The target was a bacterial Cro/C1-type HTH DNA-binding domain-containing protein.

Target sequence: MLQLRIDEILDEQEHTKYWLFKRMEPMSYQNFNKIYNNETSSIKFDTLEKLKNALGVNYDDLFREIQN

Starting nanobody, with each chain numbered sequentially: EVQLVESGGGVVQPGGSLRLSCAASGFLLRVTRMYWYRQAAGIERELIASIVNPDYIDYVKSVKGRFTISRDNSENTMYLQMNSLRAEDTGLYYCAKRPRREEILPSDTEEQRFYWGQGTLVTVSS

This is the structural model for those sequences.
Amino acid sequence: MLQLRIDEILDEQEHTKYWLFKRMEPMSYQNFNKIYNNETSSIKFDTLEKLKNALGVNYDDLFREIQN
Amino acid sequence: EVQLVESGGGVVQPGGSLRLSCAASGFLLRVTRMYWYRQAAGIERELIASIVNPDYIDYVKSVKGRFTISRDNSENTMYLQMNSLRAEDTGLYYCAKRPRREEILPSDTEEQRFYWGQGTLVTVSS
């Protein structure tokens, strides 16, 4: 199962969830929170680009694979 | 496993320069907040600089303008360029990272809240 690992990246960077949310504006908190918690089945490419640029990582750093 | 190996220390005259390296393994530098600390004899370790992507670099006042922190993410290596060195810069220089938050216990000492390298000695002789 593919997930975003935003929580792990923020932990490694010692940045808060709120710090990232501010960098995802104008995205609503509700939408941001669903993405942050892996509660969506899809993500737009421009949202991935915003995440990658805000966190300063490579695109492949954004993902983890969970085994069932 | 997390490993940090510092190198590049040596003996220099006041006003001289050195470039320290911190080779990291077991994690990706590009996603991690990294620190430089130093320790003079008989004193606690002091923070001197930190870096995290995308553009967050901080220095303490005593080194600001003289020291420059940087990374080479393709080599998984952090650097500290030290210019205009002074006798008070003499000490052991360490790179460090914090463990994941879930690995830290409330009872941990400040030292137990970092992974440390073994240090590289910088001596500025008068």
């Amino acid at each position: 199962m593919l997930q975003l690992r935003i929580d792990e990246i923020l932990d490694e960077q010692e940045h808060t969830k709120y710090w990232l949310f501010k960098r995802m504006e104008p995205m609503s908190y509700q939408n941001f929170n669903k993405i942050y918690n892996n509660e969506t089945s899809s993500i737009k490419f421009d949202t991935l680009e915003k995440l990658k640029n805000a966190l300063g990582v490579n695109y492949d750093d954004l993902f983890r694979e969970i085994q069932n | 496993e997390v490993q940090l190996v510092e190198s590049g220390g040596g003996v220099v005259q006041p006003g001289g320069s050195l470039r320290l390296s911190c080779a990291a393994s077991g994690f990706l530098l590009r996603v991690t907040r990294m620190y430089w600390y130093r320790q003079a004899a008989g004193i606690e370790r002091e923070l001197i600089a930190s870096i995290v992507n995308p553009d967050y670099i901080d220095y303490v006042k005593s080194v600001k303008g003289r020291f420059t922190i940087s990374r080479d993410n393709s080599e998984n290596t952090m650097y500290l360029q030290m210019n205009s060195l002074r006798a008070e810069d003499t000490g052991l220089y360490y790179c460090a990272k914090r463990p994941r938050r879930e690995e830290i216990l409330p009872s941990d000492t400040e030292e137990q809240r970092f992974y440390w390298g073994q240090g590289t000695l910088v001596t500025v002789s008068s």

None of these binders was made or assayed, so all structures and binding outcomes are predictions.

Once V31I, Y35H and Y56D were introduced, the predicted interaction strengthened, and this candidate became the incumbent. The binder's Ile31 lay against the target's Val57 and Asp61 as valine had, with more nonpolar surface to offer. His35 kept tyrosine's hydrogen bond to the target's Glu14 but lost its packing. Asp56 gave up packing on the target's Trp19 and a hydrogen bond to Arg23, merely grazing His15. A fuller fit at position 31 may have outweighed these losses.

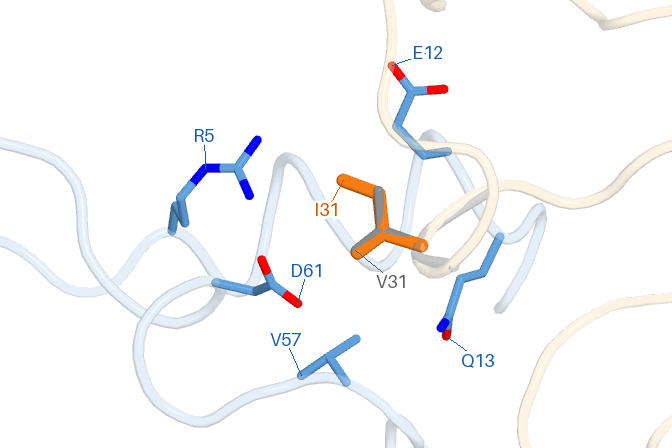
V31I beside the target's Val57 and Asp61, with the old side chain gray, the new one orange and target residues blue. Here and below, any dashes link polar atoms that lie close in one sampled model; some don't hold up in repeat predictions, and the text doesn't count them.

Predicted affinity for the H35Y and P99K candidate went up, and both mutations were kept. The restored Tyr35 packed against the target's Glu14 as well as hydrogen-bonding to it. Neither proline nor lysine at binder position 99 made a steady contact, although added positive charge may have suited this acidic site.

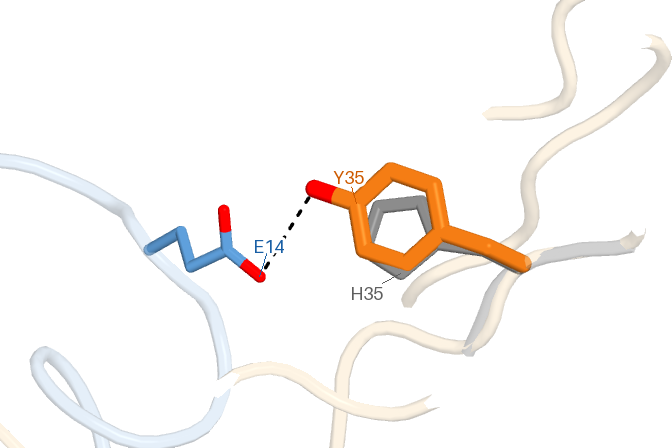
H35Y beside the target's Glu14.

With Y35H and P54G, computed binding came out about equal to that of the incumbent, which stayed in place. His35 again kept only the hydrogen bond to the target's Glu14, and Gly54 lost proline's packing on the target's Trp19. The binder's Asn53 moved its hydrogen bond from the target's Gly56 backbone to Gln13. The lost packing was apparently minor or compensated.

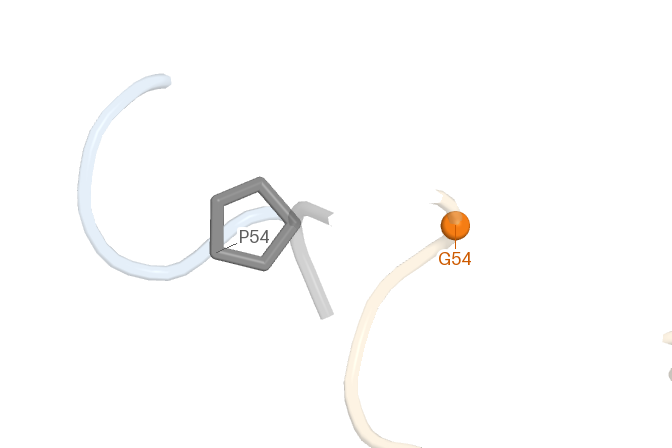
P54G, with the old binder laid onto the new pose.

Together, L29I, Y35H, P54G and D55R were predicted to favor complex formation, giving a new incumbent. Arg55 hydrogen-bonded to the backbone of the target's Asn53, whereas aspartate had lacked a steady partner. Binder position 29 remained out of steady contact, positions 35 and 54 lost packing as before, and the binder's own Asn53 lost its bond and packing with the target's Gly56. Only L29I and D55R distinguished this candidate from the preceding one, and arginine's long reach seemed the likelier explanation.

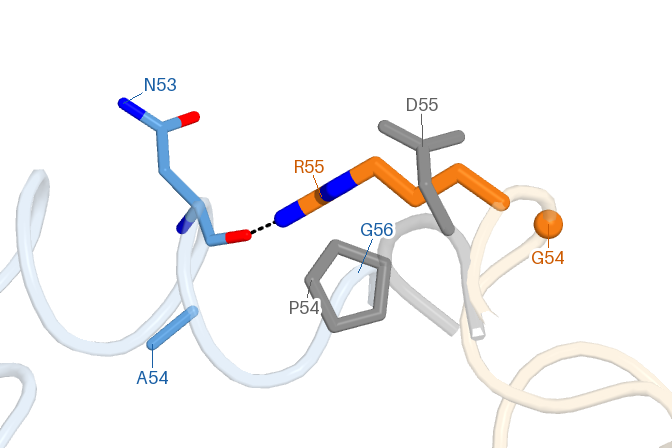
P54G and D55R near the target's Asn53, Ala54 and Gly56, with the old binder laid onto the new pose.

Against the incumbent, the computed outcome of L28Y, R30E, T32R and N53R was strongly negative for binding. Glu30 forfeited arginine's salt bridge to the target's Asp61 and its packing on Asn58, while Tyr28 made no steady contact. Arg32 gained a salt bridge to the target's Glu12, and Arg53 bonded to the target's Gly56 backbone. These gains may have been outweighed by placing an acid near Asp61, which also lost its packing with the binder's Ile31.

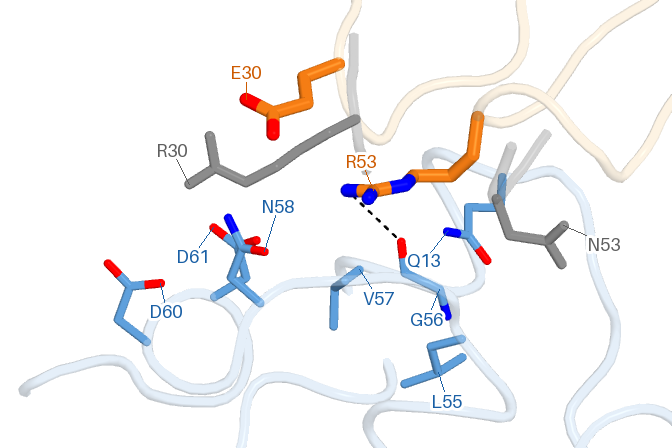
N53R and R30E near the target's Gly56, Asn58 and Asp61.

For this binder, R33I with R100S greatly hindered predicted binding. Ile33 preserved the backbone pairing with the target's Glu12 and the packing on Gln13 and Glu14, but its hydrocarbon side chain could not supply arginine's hydrogen bonds to His15 and the Gln13 backbone. Binder position 100 only brushed the target in either form, so the missing bonds were the more plausible cause.

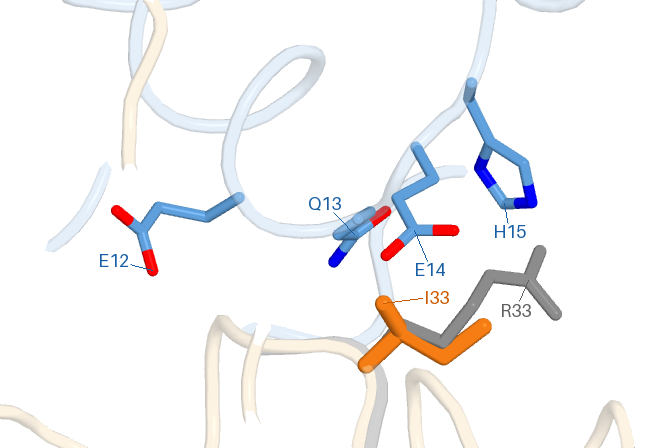
R33I beside the target's Glu12, Gln13, Glu14 and His15.

Once L28H, R30Y, I31E and R33Y were introduced, the modelled interaction weakened sharply. No reliable pose emerged, so new contacts could not be read. The mutations had removed two of the binder's interacting arginines and put an acid where Ile31 had met the target's Val57 and Asp61.

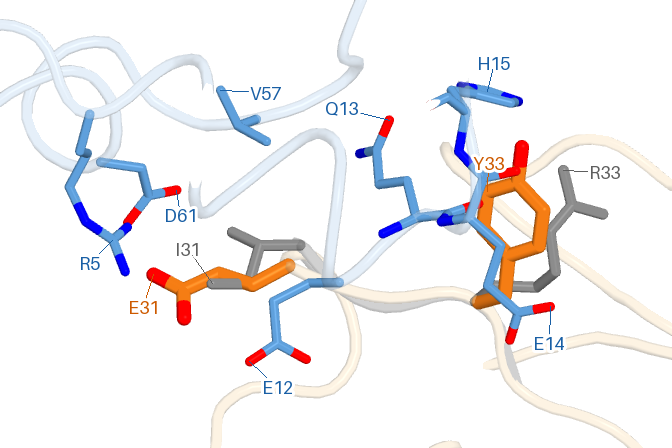
I31E and R33Y laid onto the earlier pose, near the target's Glu12 to His15, Val57 and Asp61.

Predicted affinity for the L28I, R55G and R101K candidate went down. Lys101 retained the backbone hydrogen bond and packing with the target's Asp11 but lost the salt bridge, suggesting that charge alone could not replace arginine's geometry. Gly55 lost the bond to the target's Asn53, and Ile28 lost a faint contact with its Asp61. New hydrogen bonds from the binder's Thr32 and Asn53 did not compensate.

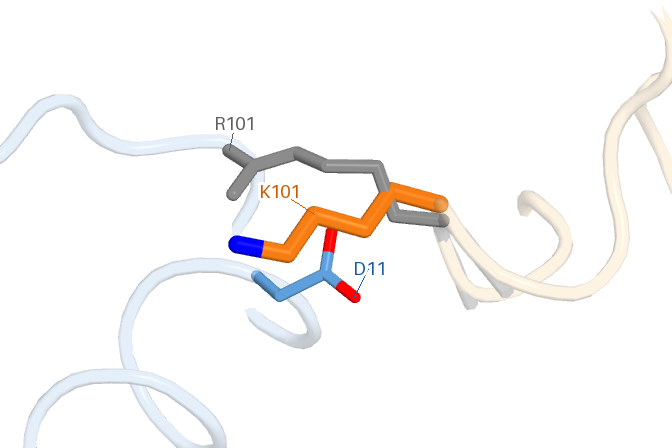
R101K beside the target's Asp11.

With R30M, I31R and R33Y, computed binding came out far weaker than for the incumbent. The binder could not be placed with confidence. Methionine could not have reproduced Arg30's salt bridge to the target's Asp61, and tyrosine was unlikely to match the hydrogen bonding of the binder's Arg33.

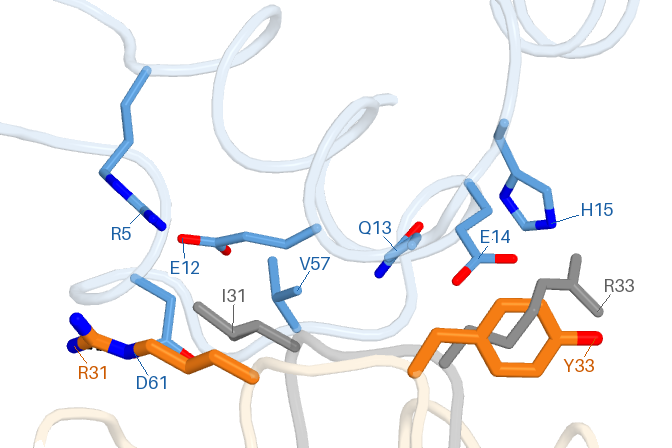
R33Y and I31R near the target's Glu12 to His15, Val57 and Asp61.

R55Y, R100P and R101P were predicted to disfavor complex formation. Tyr55 bonded to the backbone of the target's Ala54 in place of Asn53, and Pro100 lost only glancing contacts. Pro101 still rested against the target's Asp11 but made neither the salt bridge nor the backbone hydrogen bond. Proline has no charge or amide hydrogen, which probably made it a poor partner for this acid.

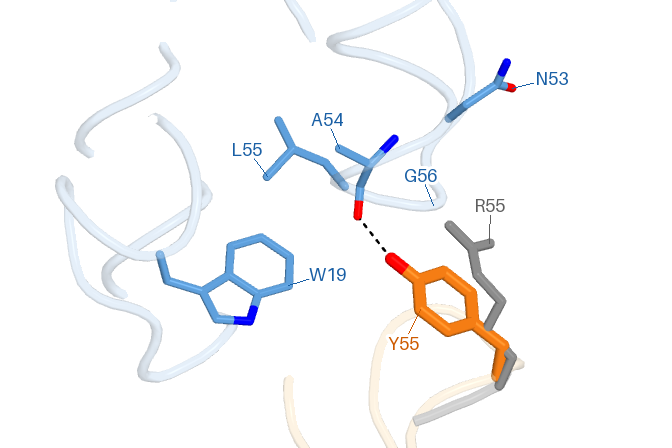
R55Y near the target's Trp19, Asn53 and Ala54.

The computed outcome of R30K, R33Q, R55K and R98N was strongly negative relative to the incumbent. The replaced arginines had engaged the target's Asp61, Asn58, Asn53 and the stretch from Glu12 to His15. Shorter polar side chains may have failed to reach these partners, but the pose was too uncertain to tell.

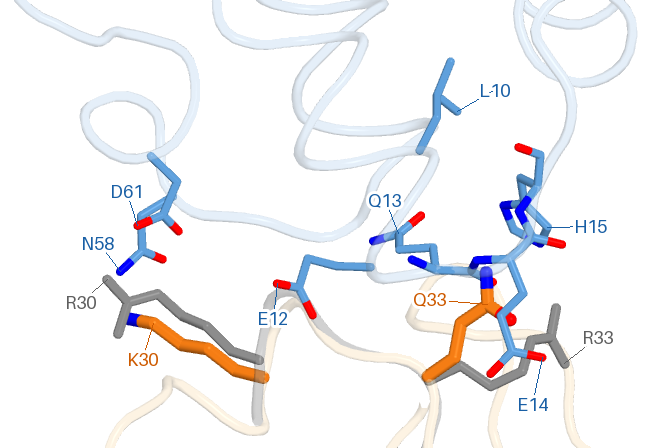
R30K and R33Q laid onto the earlier pose, near the target's Gln13, His15, Asn58 and Asp61.

For this binder, T32R, R55D, D58E and F114Y hindered predicted binding. Arg32 turned a light touch on the target's Glu12 into a salt bridge, but approached the like charge of the target's Arg5. Asp55 lost the bond to the target's Asn53, and the binder's Arg30 stopped packing on the target's Asn58. The binder's Glu58 and Tyr114 made little or no contact. Repulsion and lost contacts may together have outweighed the new ion pair.

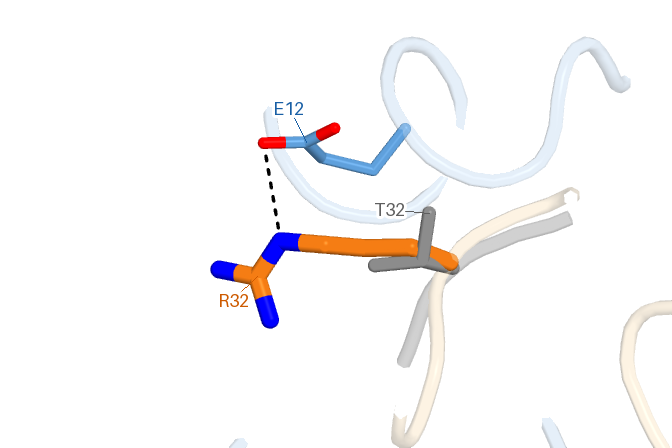
T32R beside the target's Glu12.

Once L28F, I31R and D56L were introduced, the predicted interaction weakened greatly. Arg31 gained a salt bridge to the target's Asp61, but left Val57 and came close to the positively charged Arg5. The binder's Lys97 also lost its salt bridge to the target's Glu12, while binder positions 28 and 56 remained peripheral. Nonpolar packing seemed to serve position 31 better than charge pairing.

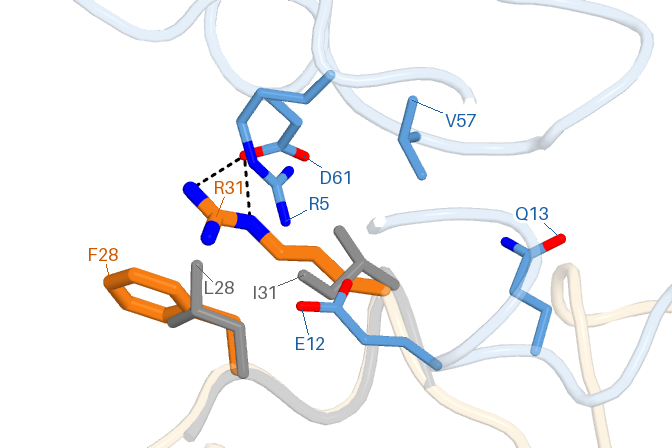
I31R and L28F near the target's Arg5, Val57 and Asp61.

Predicted affinity for the I31E and V52Y candidate fell steeply. Glu31 lost the packing on the target's Val57 and Asp61, and Tyr52 lay against the target's Gln13 and Val57 instead of Gln13 and His15. The pose shifted, and the binder's Arg30 and Arg55 lost their hold on the target. Charge repulsion at position 31, bulk at 52, or both could have displaced the binder.

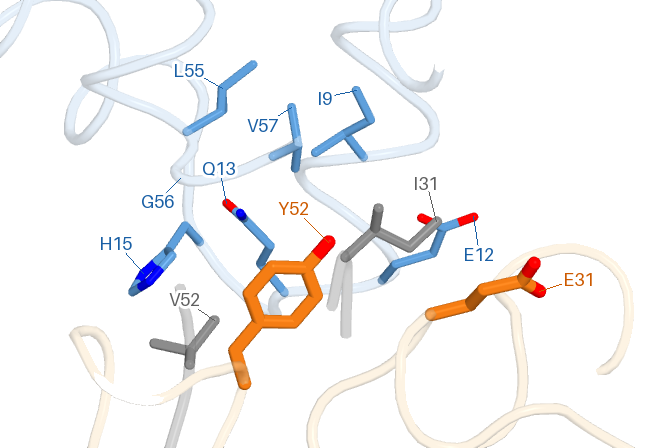
V52Y and I31E near the target's Glu12, Gln13, His15 and Val57.

With I31L and R100V, modelled binding came out weaker than for the incumbent. Leu31 met the target's Val57 and Asp61 just as isoleucine had, and Val100 packed on the target's Glu12, which arginine had only grazed. The contacts did not explain the decline, though altered branching or lost positive charge might have contributed.

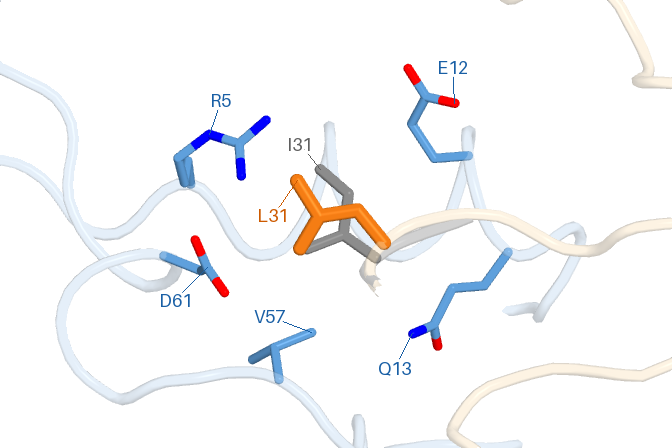
I31L beside the target's Val57 and Asp61.

R33I, V52D and K97S were predicted to strongly disfavor complex formation. There was no dependable pose to inspect. The binder had lost Arg33's hydrogen-bonding side chain and the lysine that paired with the target's Glu12, and carried an acid where valine had packed on the target's Gln13 and His15. Each mutation made it more negative, probably a poor match for this surface.

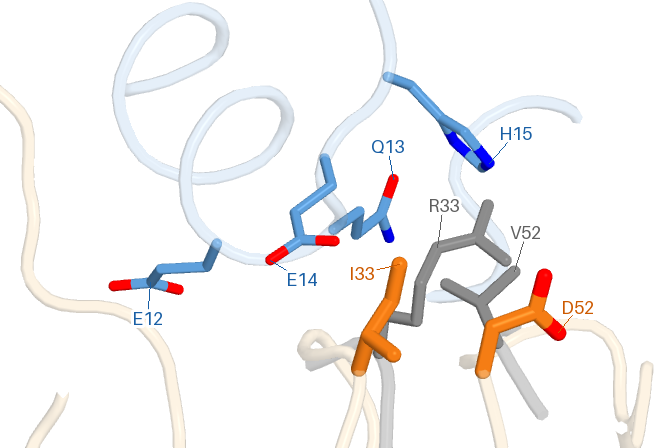
R33I and V52D beside the target's Glu12 to His15.

Compared with the incumbent, the computed outcome of R30I, T32M, R98I and R101K was strongly negative. Met32 and Ile98 gained packing on the target's Glu12, but Ile30 and Lys101 only skimmed the surface, losing salt bridges to the target's Asp61 and Asp11. The binder's Lys97 lost its salt bridge too, and Ile31 left the target's Val57. Added nonpolar contact apparently could not replace the ion pairs.

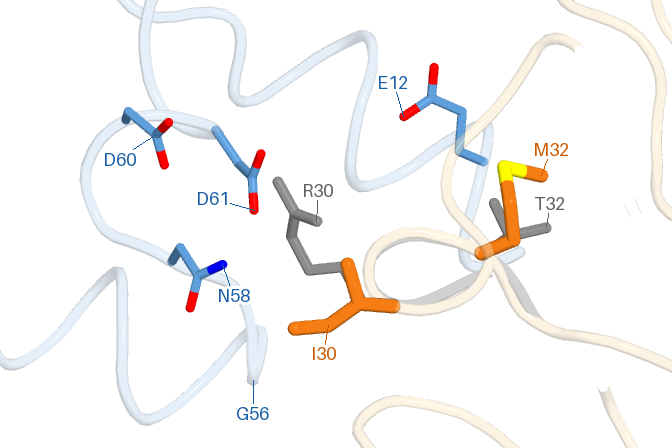
R30I and T32M near the target's Glu12, Asn58 and Asp61.

The best design was the fourth candidate, which differed from the start by L29I, V31I, Y35H, P54G, D55R, Y56D and P99K. Its predicted binding was far better than that of the starting nanobody, and its interface was modelled with confidence.

Final sequence: EVQLVESGGGVVQPGGSLRLSCAASGFLIRITRMHWYRQAAGIERELIASIVNGRDIDYVKSVKGRFTISRDNSENTMYLQMNSLRAEDTGLYYCAKRKRREEILPSDTEEQRFYWGQGTLVTVSS

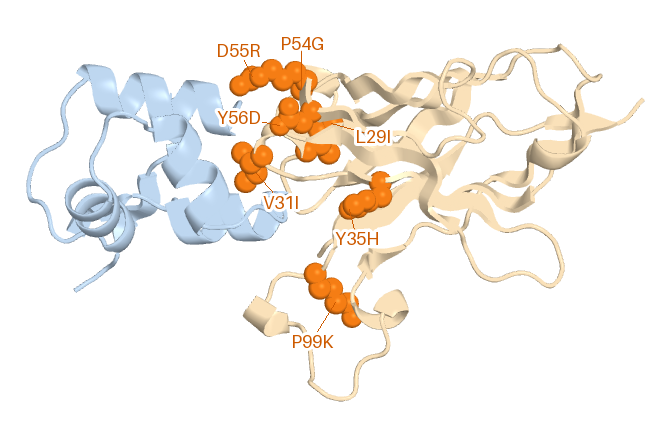
The final complex, with the target pale blue, the binder pale orange and side chains that differ from the start as orange spheres.

The predictions favored a binder that met the target's acids with well-placed positive side chains: Arg30 for Asp61, Lys97 for Glu12 and Arg101 for Asp11. They also favored arginine as a hydrogen-bond donor, at position 33 for the target's His15 and Gln13 backbone, and at 55 for its Asn53 backbone. Branched nonpolar residues suited the packing sites, with the binder's Ile31 against the target's Val57 and Asp61, and its Val52 against Gln13 and His15. The target's Glu14 accepted either histidine or tyrosine at binder position 35, with the binder's Arg98 packed alongside.

Because mutations came in groups, these individual preferences remained inferences. Still, every candidate that replaced the binder's Arg30 or Arg33, or put a charge at position 31, was predicted to bind far more weakly, and all that replaced Arg55 or Arg101 also declined. The predictions favored avoiding those changes, as well as bulk or an acid at position 52, and preserving the established contacts over trading them for new salt bridges near the target's Arg5.